# Recognition of a helix and strand surface on a DUF6950 protein

A surface that mixes hydrocarbon with charge poses a chemical problem: a partner must cover the nonpolar groups without stripping water from polar ones and leaving them unpaired. This site on a DUF6950 domain-containing protein from Alphaproteobacteria is such a surface. An N-terminal helix lies beside strands and a loop, placing aliphatic and aromatic side chains among aspartates and arginines.

Target sequence: MSRAMQLIDYLDAVRAKRFRPGSHDCGMYVAGWVKVATGVDHGERWRGRYRSMAGLTRVMAQDGFASHVDYIASLFPEIPPAVAQVGDLAVCEGSAMGIFASDRVFVLRPDGLGHLSRLKAERAFQI

Starting minibinder, 63 residues: MTEEERLRELYKGAVKYLRFLVPGLDEEPGAPPTPEELAEAARSAVAMFSREELREFVRAARQ

Backbone model:
Amino acid sequence: MSRAMQLIDYLDAVRAKRFRPGSHDCGMYVAGWVKVATGVDHGERWRGRYRSMAGLTRVMAQDGFASHVDYIASLFPEIPPAVAQVGDLAVCEGSAMGIFASDRVFVLRPDGLGHLSRLKAERAFQI
Amino acid sequence: MTEEERLRELYKGAVKYLRFLVPGLDEEPGAPPTPEELAEAARSAVAMFSREELREFVRAARQ
């Protein structure tokens, strides 16, 4: 199954899940995709240790990471957003994590899964 | 996997993807997308697939 087909199936599978910091949020949604794509659950370390995005920042600071973006940067090489491929990770709107599709970035927000033009990605990481 | 099964899976994937880009595609009859929105969604969907996958769609459509 191609990376694009894996991503489409993943997005479909999480489409109806309710936003819940600590289990299904912009970071955990991205970690779920990375688990599908690579087999490694990088979200396991943080799952259940916070109930708000401010809480995530505190927990990550305790473990030596300035932010969830800093944690992702420790795991994957940073690349220019312009060269990101389907399934690579994006940072949008300052700190929101997303997943690149062809011409979009899919971001999970409190009101659900949405998308932005990939031109809105500020940083990108190759997975 | 047979060629027919592969084509069916590609079709299902394309439909799933379009439903993300065209909200209410199959639910709200009173709020259709604009032609521009449909064109953008179609281009986005086509760009999700490899050239070989797209060639398979074209071959199947010519039968």
């Amino acid at each position: 199954m191609s990376r694009a087909m894996q991503l489409i199936d993943y997005l479909d599978a999480v489409r109806a899940k309710r936003f819940r910091p600590g289990s299904h949020d912009c970071g955990m949604y991205v970690a779920g995709w990375v688990k599908v794509a690579t087999g490694v659950d990088h979200g396991e370390r943080w799952r259940g240790r916070y109930r708000s995005m401010a809480g995530l920042t505190r927990v990550m600071a305790q473990d030596g990471f300035a932010s969830h973006v800093d944690y992702i940067a420790s795991l994957f090489p940073e690349i220019p957003p312009a060269v990101a491929q389907v399934g690579d990770l994006a940072v949008c709107e300052g700190s929101a994590m997303g997943i690149f599709a062809s011409d979009r970035v899919f971001v999970l927000r409190p009101d659900g899964l949405g998308h932005l033009s990939r031109l809105k990605a500020e940083r990108a990481f190759q997975i | 996997m047979t060629e027919e099964e592969r084509l069916r899976e590609l079709y299902k994937g394309a439909v799933k993807y379009l439903r993300f880009l065209v909200p209410g595609l199959d639910e709200e009859p009173g709020a259709p997308p604009t032609p521009e929105e449909l064109a953008e969604a179609a281009r986005s969907a086509v760009a999700m697939f490899s050239r070989e996958e797209l060639r398979e769609f074209v071959r199947a459509a010519r039968q």

Every structure here is computed, and every effect on binding is a model's judgment of the interface rather than a measurement. Each candidate carries one mutation and is compared with the parent, the best design up to that point.

## Helix 1 and the target's N-terminal helix

In the starting model, binder helix 1 presents Lys16, Tyr17, Phe20 and Leu21 to the target, while helix 2 contributes Glu40, Ser44 and Met48.

The first candidate has tryptophan in place of the binder's Leu10, a helix 1 residue with no persistent target contact. The mutation is predicted to be deleterious. The complex cannot be modelled with confidence, so contacts offer no explanation, although the large indole may disturb the binder's own packing.

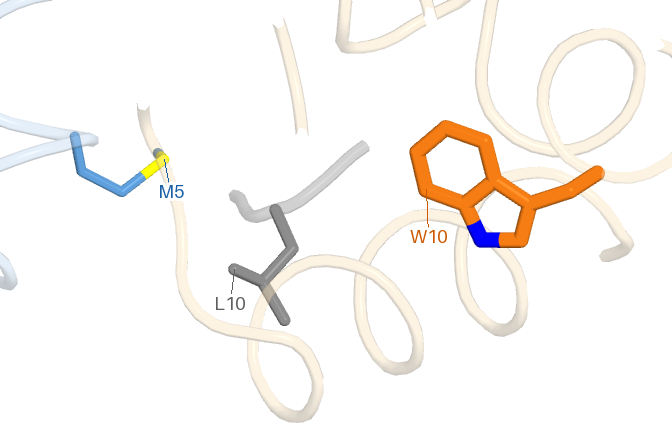
Tryptophan (orange) in place of Leu10 (gray), laid onto the parent's pose, with target Met5 (blue). Only one of the repeated predictions is pictured each time, with dashes for its possible hydrogen bonds; the description keeps to bonds found in a majority of the models.

Phenylalanine in place of Leu18 alters another helix 1 leucine that does not steadily touch the target. This is also predicted to be deleterious, and the binder's placement becomes uncertain. A rigid ring may fit poorly where the branched leucine sits within the fold.

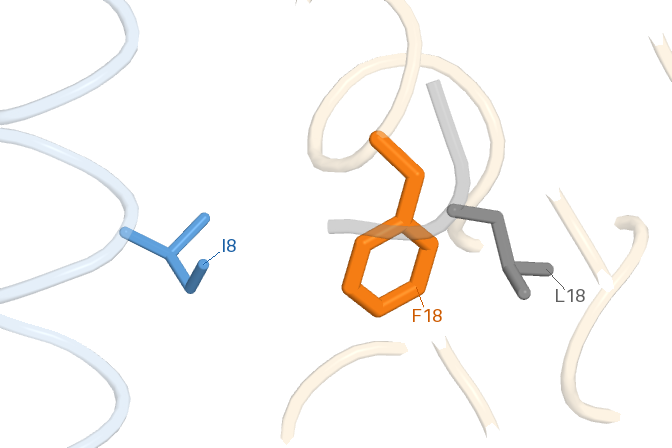
Phenylalanine in place of Leu18, with target Ile8.

The next candidate has arginine in place of Phe20. This helix 1 residue rests against target Leu11, Asp12, Arg15, Phe106 and Leu113, and forms a backbone hydrogen bond with His115. The change is predicted to be deleterious, and no reliable arrangement emerges. A guanidinium group is probably costly to bury among leucines and a phenylalanine, especially beside the target's Arg15.

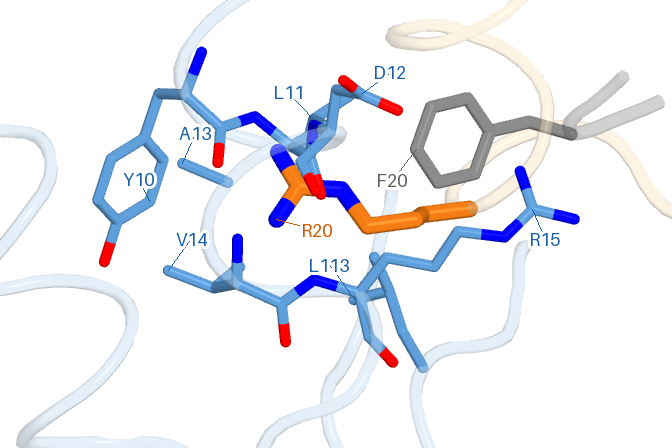
Arginine in place of Phe20, laid onto the parent's pose, with target residues including Leu11, Asp12, Arg15 and Leu113.

Phenylalanine in place of Gly13 adds a ring where helix 1 only grazes target Met5 and Ile8. The mutation is predicted to be deleterious. With no trustworthy geometry to inspect, the most that can be inferred is that nonpolar bulk alone does not suit this position, despite its nonpolar neighbours.

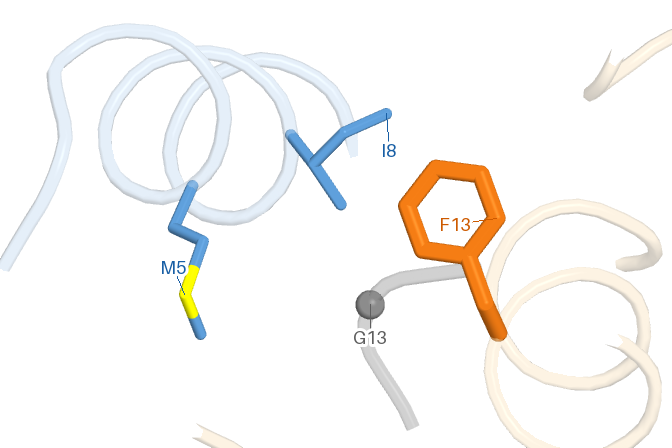
Phenylalanine in place of Gly13, with target Met5 and Ile8.

Further along the helix, proline in place of Arg19 removes a side chain in marginal contact with target Arg15. It is predicted to be deleterious and leaves the docking unresolved. Proline has no amide hydrogen to donate to a helix and may distort the turn that carries the binder's Phe20.

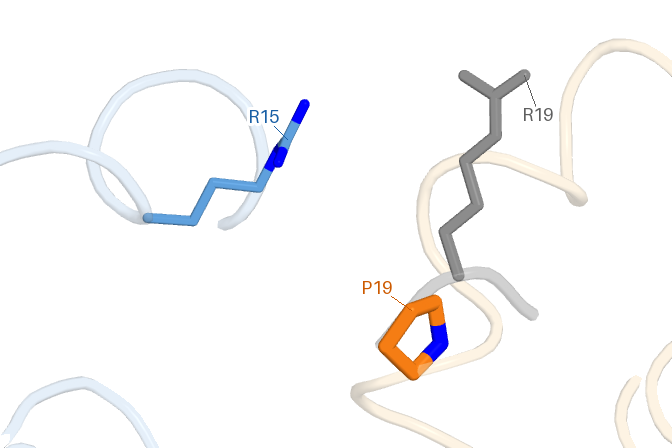
Proline in place of Arg19, with target Arg15.

With the starting design still the parent, the next candidate puts tyrosine in place of Gly13, the residue that brushes target Met5 and Ile8. The mutation is predicted to be beneficial, and this candidate becomes the parent. Tyr13 lies against target Met5, Ile8 and Asp9 and forms a hydrogen bond with Asp9. The binder's Glu9 and Phe49 also come into contact with Met5.

Tyrosine differs from phenylalanine only by a hydroxyl, yet their outcomes here are opposite. The likely reason is that the ring covers the nonpolar residues while the hydroxyl gives the adjacent carboxylate a partner.

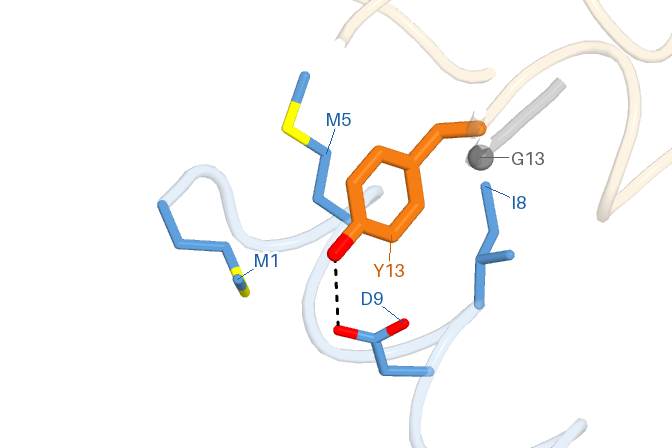
Tyrosine in place of Gly13, with target Met1, Met5, Ile8 and Asp9.

## Around target Ile8, Asp9 and the Ser102 loop

Asparagine in place of Lys16 shortens a helix 1 side chain that lies along target Ile8 and Asp12 and forms a salt bridge with Asp9. The exchange is predicted to be deleterious, with no dependable model of the complex. Asparagine presumably lacks both the reach and the charge to pair with Asp9 as lysine does.

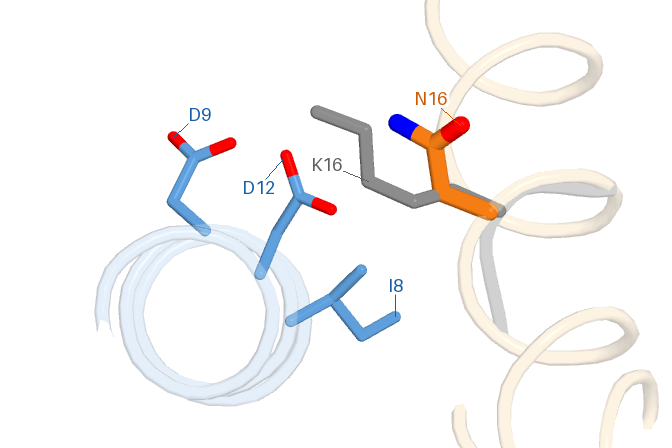
Asparagine in place of Lys16, with target Ile8, Asp9 and Asp12.

On helix 2, the next mutation is lysine in place of Ser44. In the starting model this serine hydrogen-bonds to target Ser102 and Asp103, with a backbone hydrogen bond to Ser102 as well. Lysine is predicted to be deleterious, and its contacts cannot be assigned reliably. Although Asp103 offers an opposite charge, a long cation may be too large for this close approach and may be repelled by target Arg104.

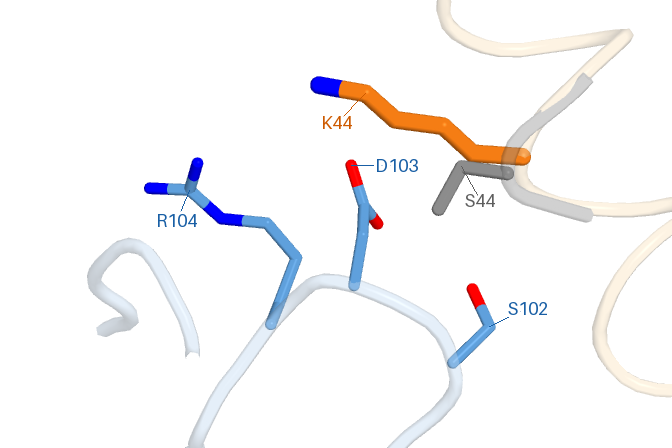
Lysine in place of Ser44, with target Ser102, Asp103 and Arg104.

Leucine in place of Tyr13 exchanges the phenol, which covers target Met5 and Ile8 and bonds to Asp9, for an aliphatic group. This is predicted to be deleterious, and the binder finds no well-defined position. Leucine suits a helix but, like phenylalanine, cannot offer Asp9 a side-chain hydrogen bond, which may account for the result.

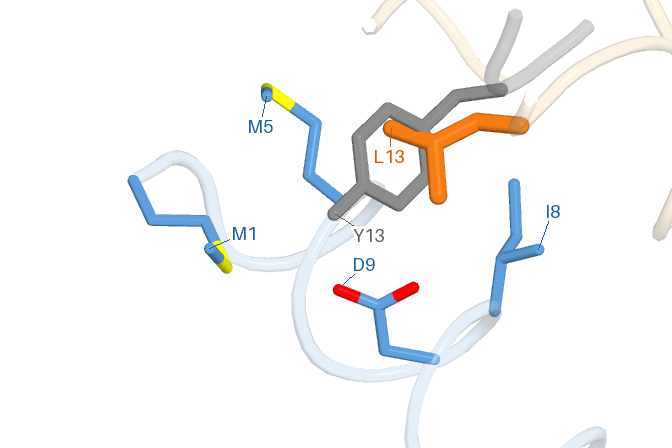
Leucine in place of Tyr13, with target Met1, Met5, Ile8 and Asp9.

One helical turn away, glutamate in place of Tyr17 replaces a ring that meets target Ile8, Ala101 and Phe106. The mutation is predicted to be strongly deleterious. No credible complex results, but the probable cost is twofold: aromatic packing is lost, and a carboxylate faces a nonpolar patch that cannot compensate it for shedding water.

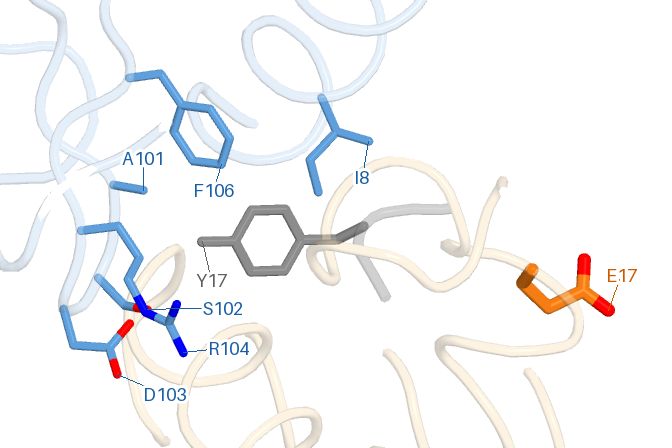
Glutamate in place of Tyr17, laid onto the parent's pose, with target residues including Ile8, Ala101 and Phe106.

Isoleucine in place of Tyr13 again changes the binder residue that spans target Met5, Ile8 and Asp9. It is predicted to be strongly deleterious, and the interface is left uncertain. Isoleucine lacks the ring and hydroxyl, as leucine does, and its branching close to the backbone is less comfortable in a helix, which could explain the larger penalty.

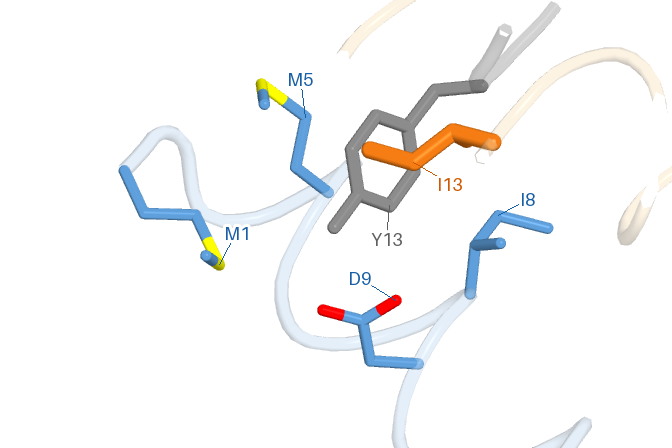
Isoleucine in place of Tyr13, with target Met1, Met5, Ile8 and Asp9.

Tyrosine in place of Lys16 puts a phenol where the parent touches target Ile8 and Asp12 and pairs its charge with Asp9. The change is predicted to be deleterious, again without a secure geometry. Since a small and a large neutral side chain both fall short, the lysine's positive charge near these aspartates seems to matter.

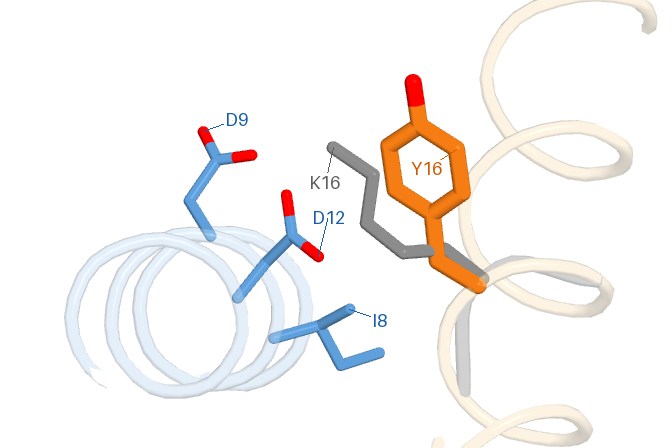
Tyrosine in place of Lys16, with target Ile8, Asp9 and Asp12.

## The end of helix 1 and the adjoining loop

The parent so far differs from the start only by Tyr13. Arginine in place of Pro23 changes a residue near the end of helix 1 that has no lasting contact with the target. The mutation is predicted to be beneficial and is carried forward. Arg23 forms a salt bridge with target Asp12, though it also approaches the like charge of Arg15.

The interface adjusts elsewhere. Binder Phe20 gains a backbone hydrogen bond to target Arg15, and binder Ser44 a hydrogen bond to Arg104. Meanwhile the binder's Tyr17 and Leu21 lose contact with target Ala101 and His115, respectively, and its Glu40 loses a salt bridge to Arg104. The benefit may come from the new ion pair, from relieving the helix of a proline, or from both.

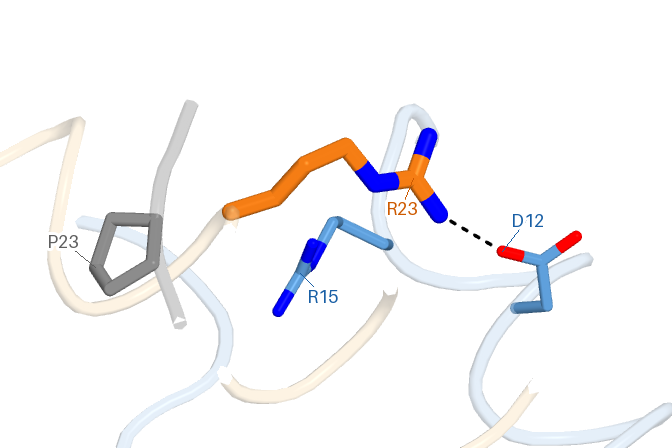
Arginine in place of Pro23, with the earlier binder laid onto the new pose, alongside target Asp12 and Arg15.

Alanine in place of Pro32 falls in the loop after helix 1, where the proline makes no regular target contact. The effect is predicted to be neutral, and the parent keeps its proline. Alanine also stays clear of the target, suggesting that this position has little bearing on recognition.

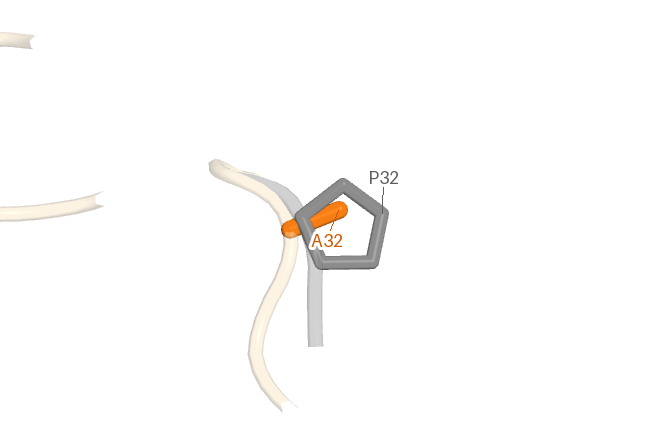
Alanine in place of Pro32, with no target residue near enough to be drawn.

Valine in place of Gly24 adds a side chain at the end of helix 1, where glycine only skims target Arg15. This is predicted to be strongly beneficial, and the candidate becomes the parent. Val24 and Arg23 of the binder now both lean on Arg15, and its Glu27 forms a salt bridge with the same residue. Binder Phe20 gains contact with target Leu113 relative to the previous parent, while giving up its contact with Asp12 and its backbone hydrogen bond to Arg15. The bond from binder Ser44 to target Arg104 also disappears.

An arginine offers a hydrocarbon stem and a flat face as well as a charge. Valine plausibly supplies nonpolar surface for Arg15 to rest on while Glu27 satisfies the charge, and it may also steady a backbone that glycine leaves flexible.

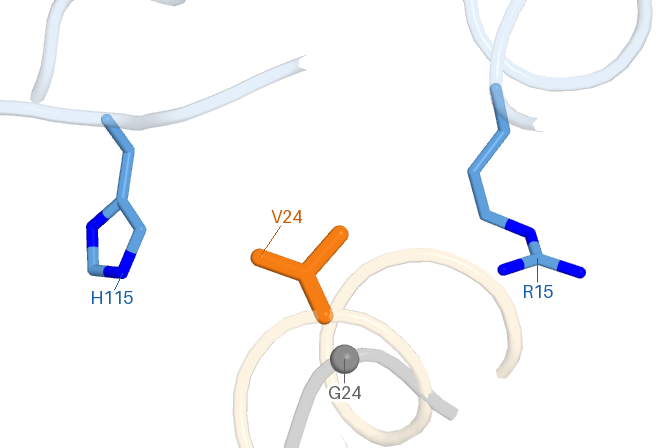
Valine in place of Gly24, with target Arg15 and His115.

## The loop after helix 2

Valine in place of Phe49 shrinks a binder loop residue that covers target Ala4 and Met5. The mutation is predicted to be deleterious and is not kept. Val49 makes only glancing contact with target Ile8. Binder Leu10 now meets target Met5, binder Met48 meets Leu7, and binder Arg51 hydrogen-bonds to the backbone of Ser102. These additions apparently do not repay the loss of a broad ring over the start of the target helix.

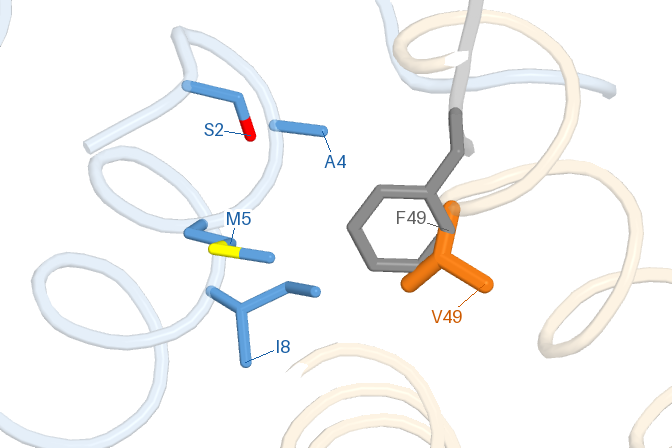
Valine in place of Phe49, with target Ser2, Ala4, Met5 and Ile8.

## The interface as a whole

The best design combines tyrosine in place of Gly13, arginine in place of Pro23 and valine in place of Gly24. Together these mutations are predicted to be strongly beneficial relative to the start, and the interface is modelled with confidence.

Final sequence: MTEEERLRELYKYAVKYLRFLVRVLDEEPGAPPTPEELAEAARSAVAMFSREELREFVRAARQ

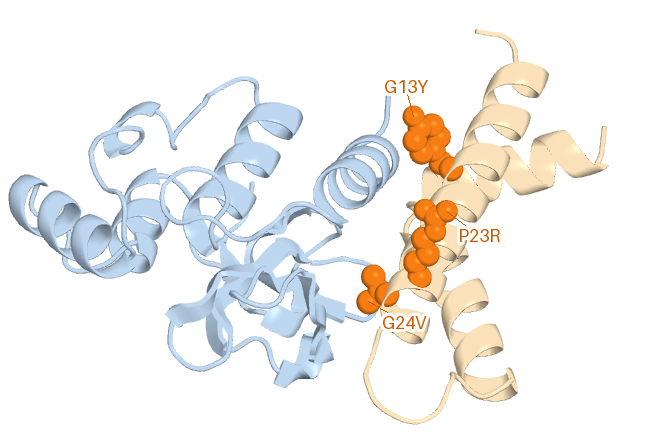
The final complex, with the target in pale blue, the binder in pale orange and the mutated side chains Tyr13, Arg23 and Val24 as orange spheres.

The predictions favor a binder helix with an aromatic face: Tyr13 over target Met5 and Ile8, Tyr17 over Ile8 and Phe106, and Phe20 against Leu11, Arg15, Phe106 and Leu113. Position 13 does best with a ring that can also hydrogen-bond to target Asp9, and position 16 with a long cation that pairs with the same aspartate.

Around target Arg15, they favor a compact nonpolar side chain at binder position 24, with Glu27 as the countercharge. Arginine is preferred to proline at position 23, although in the final model it lies against Arg15 and no longer bridges to target Asp12. Across the site, they favor the binder's small, polar Ser44 at target Ser102 and its large Phe49 over Ala4 and Met5. Binder Met48, never varied, covers target Ile8, Val86, Ala101 and Ser102.

The predictions disfavor charges in place of the rings at binder positions 17 and 20, purely nonpolar side chains at 13, neutral ones at 16, a long cation at 44 and a small side chain at 49. They also argue against proline within helix 1 and against aromatic replacements for the binder's Leu10 and Leu18, even though neither leucine steadily touches the target in the starting model.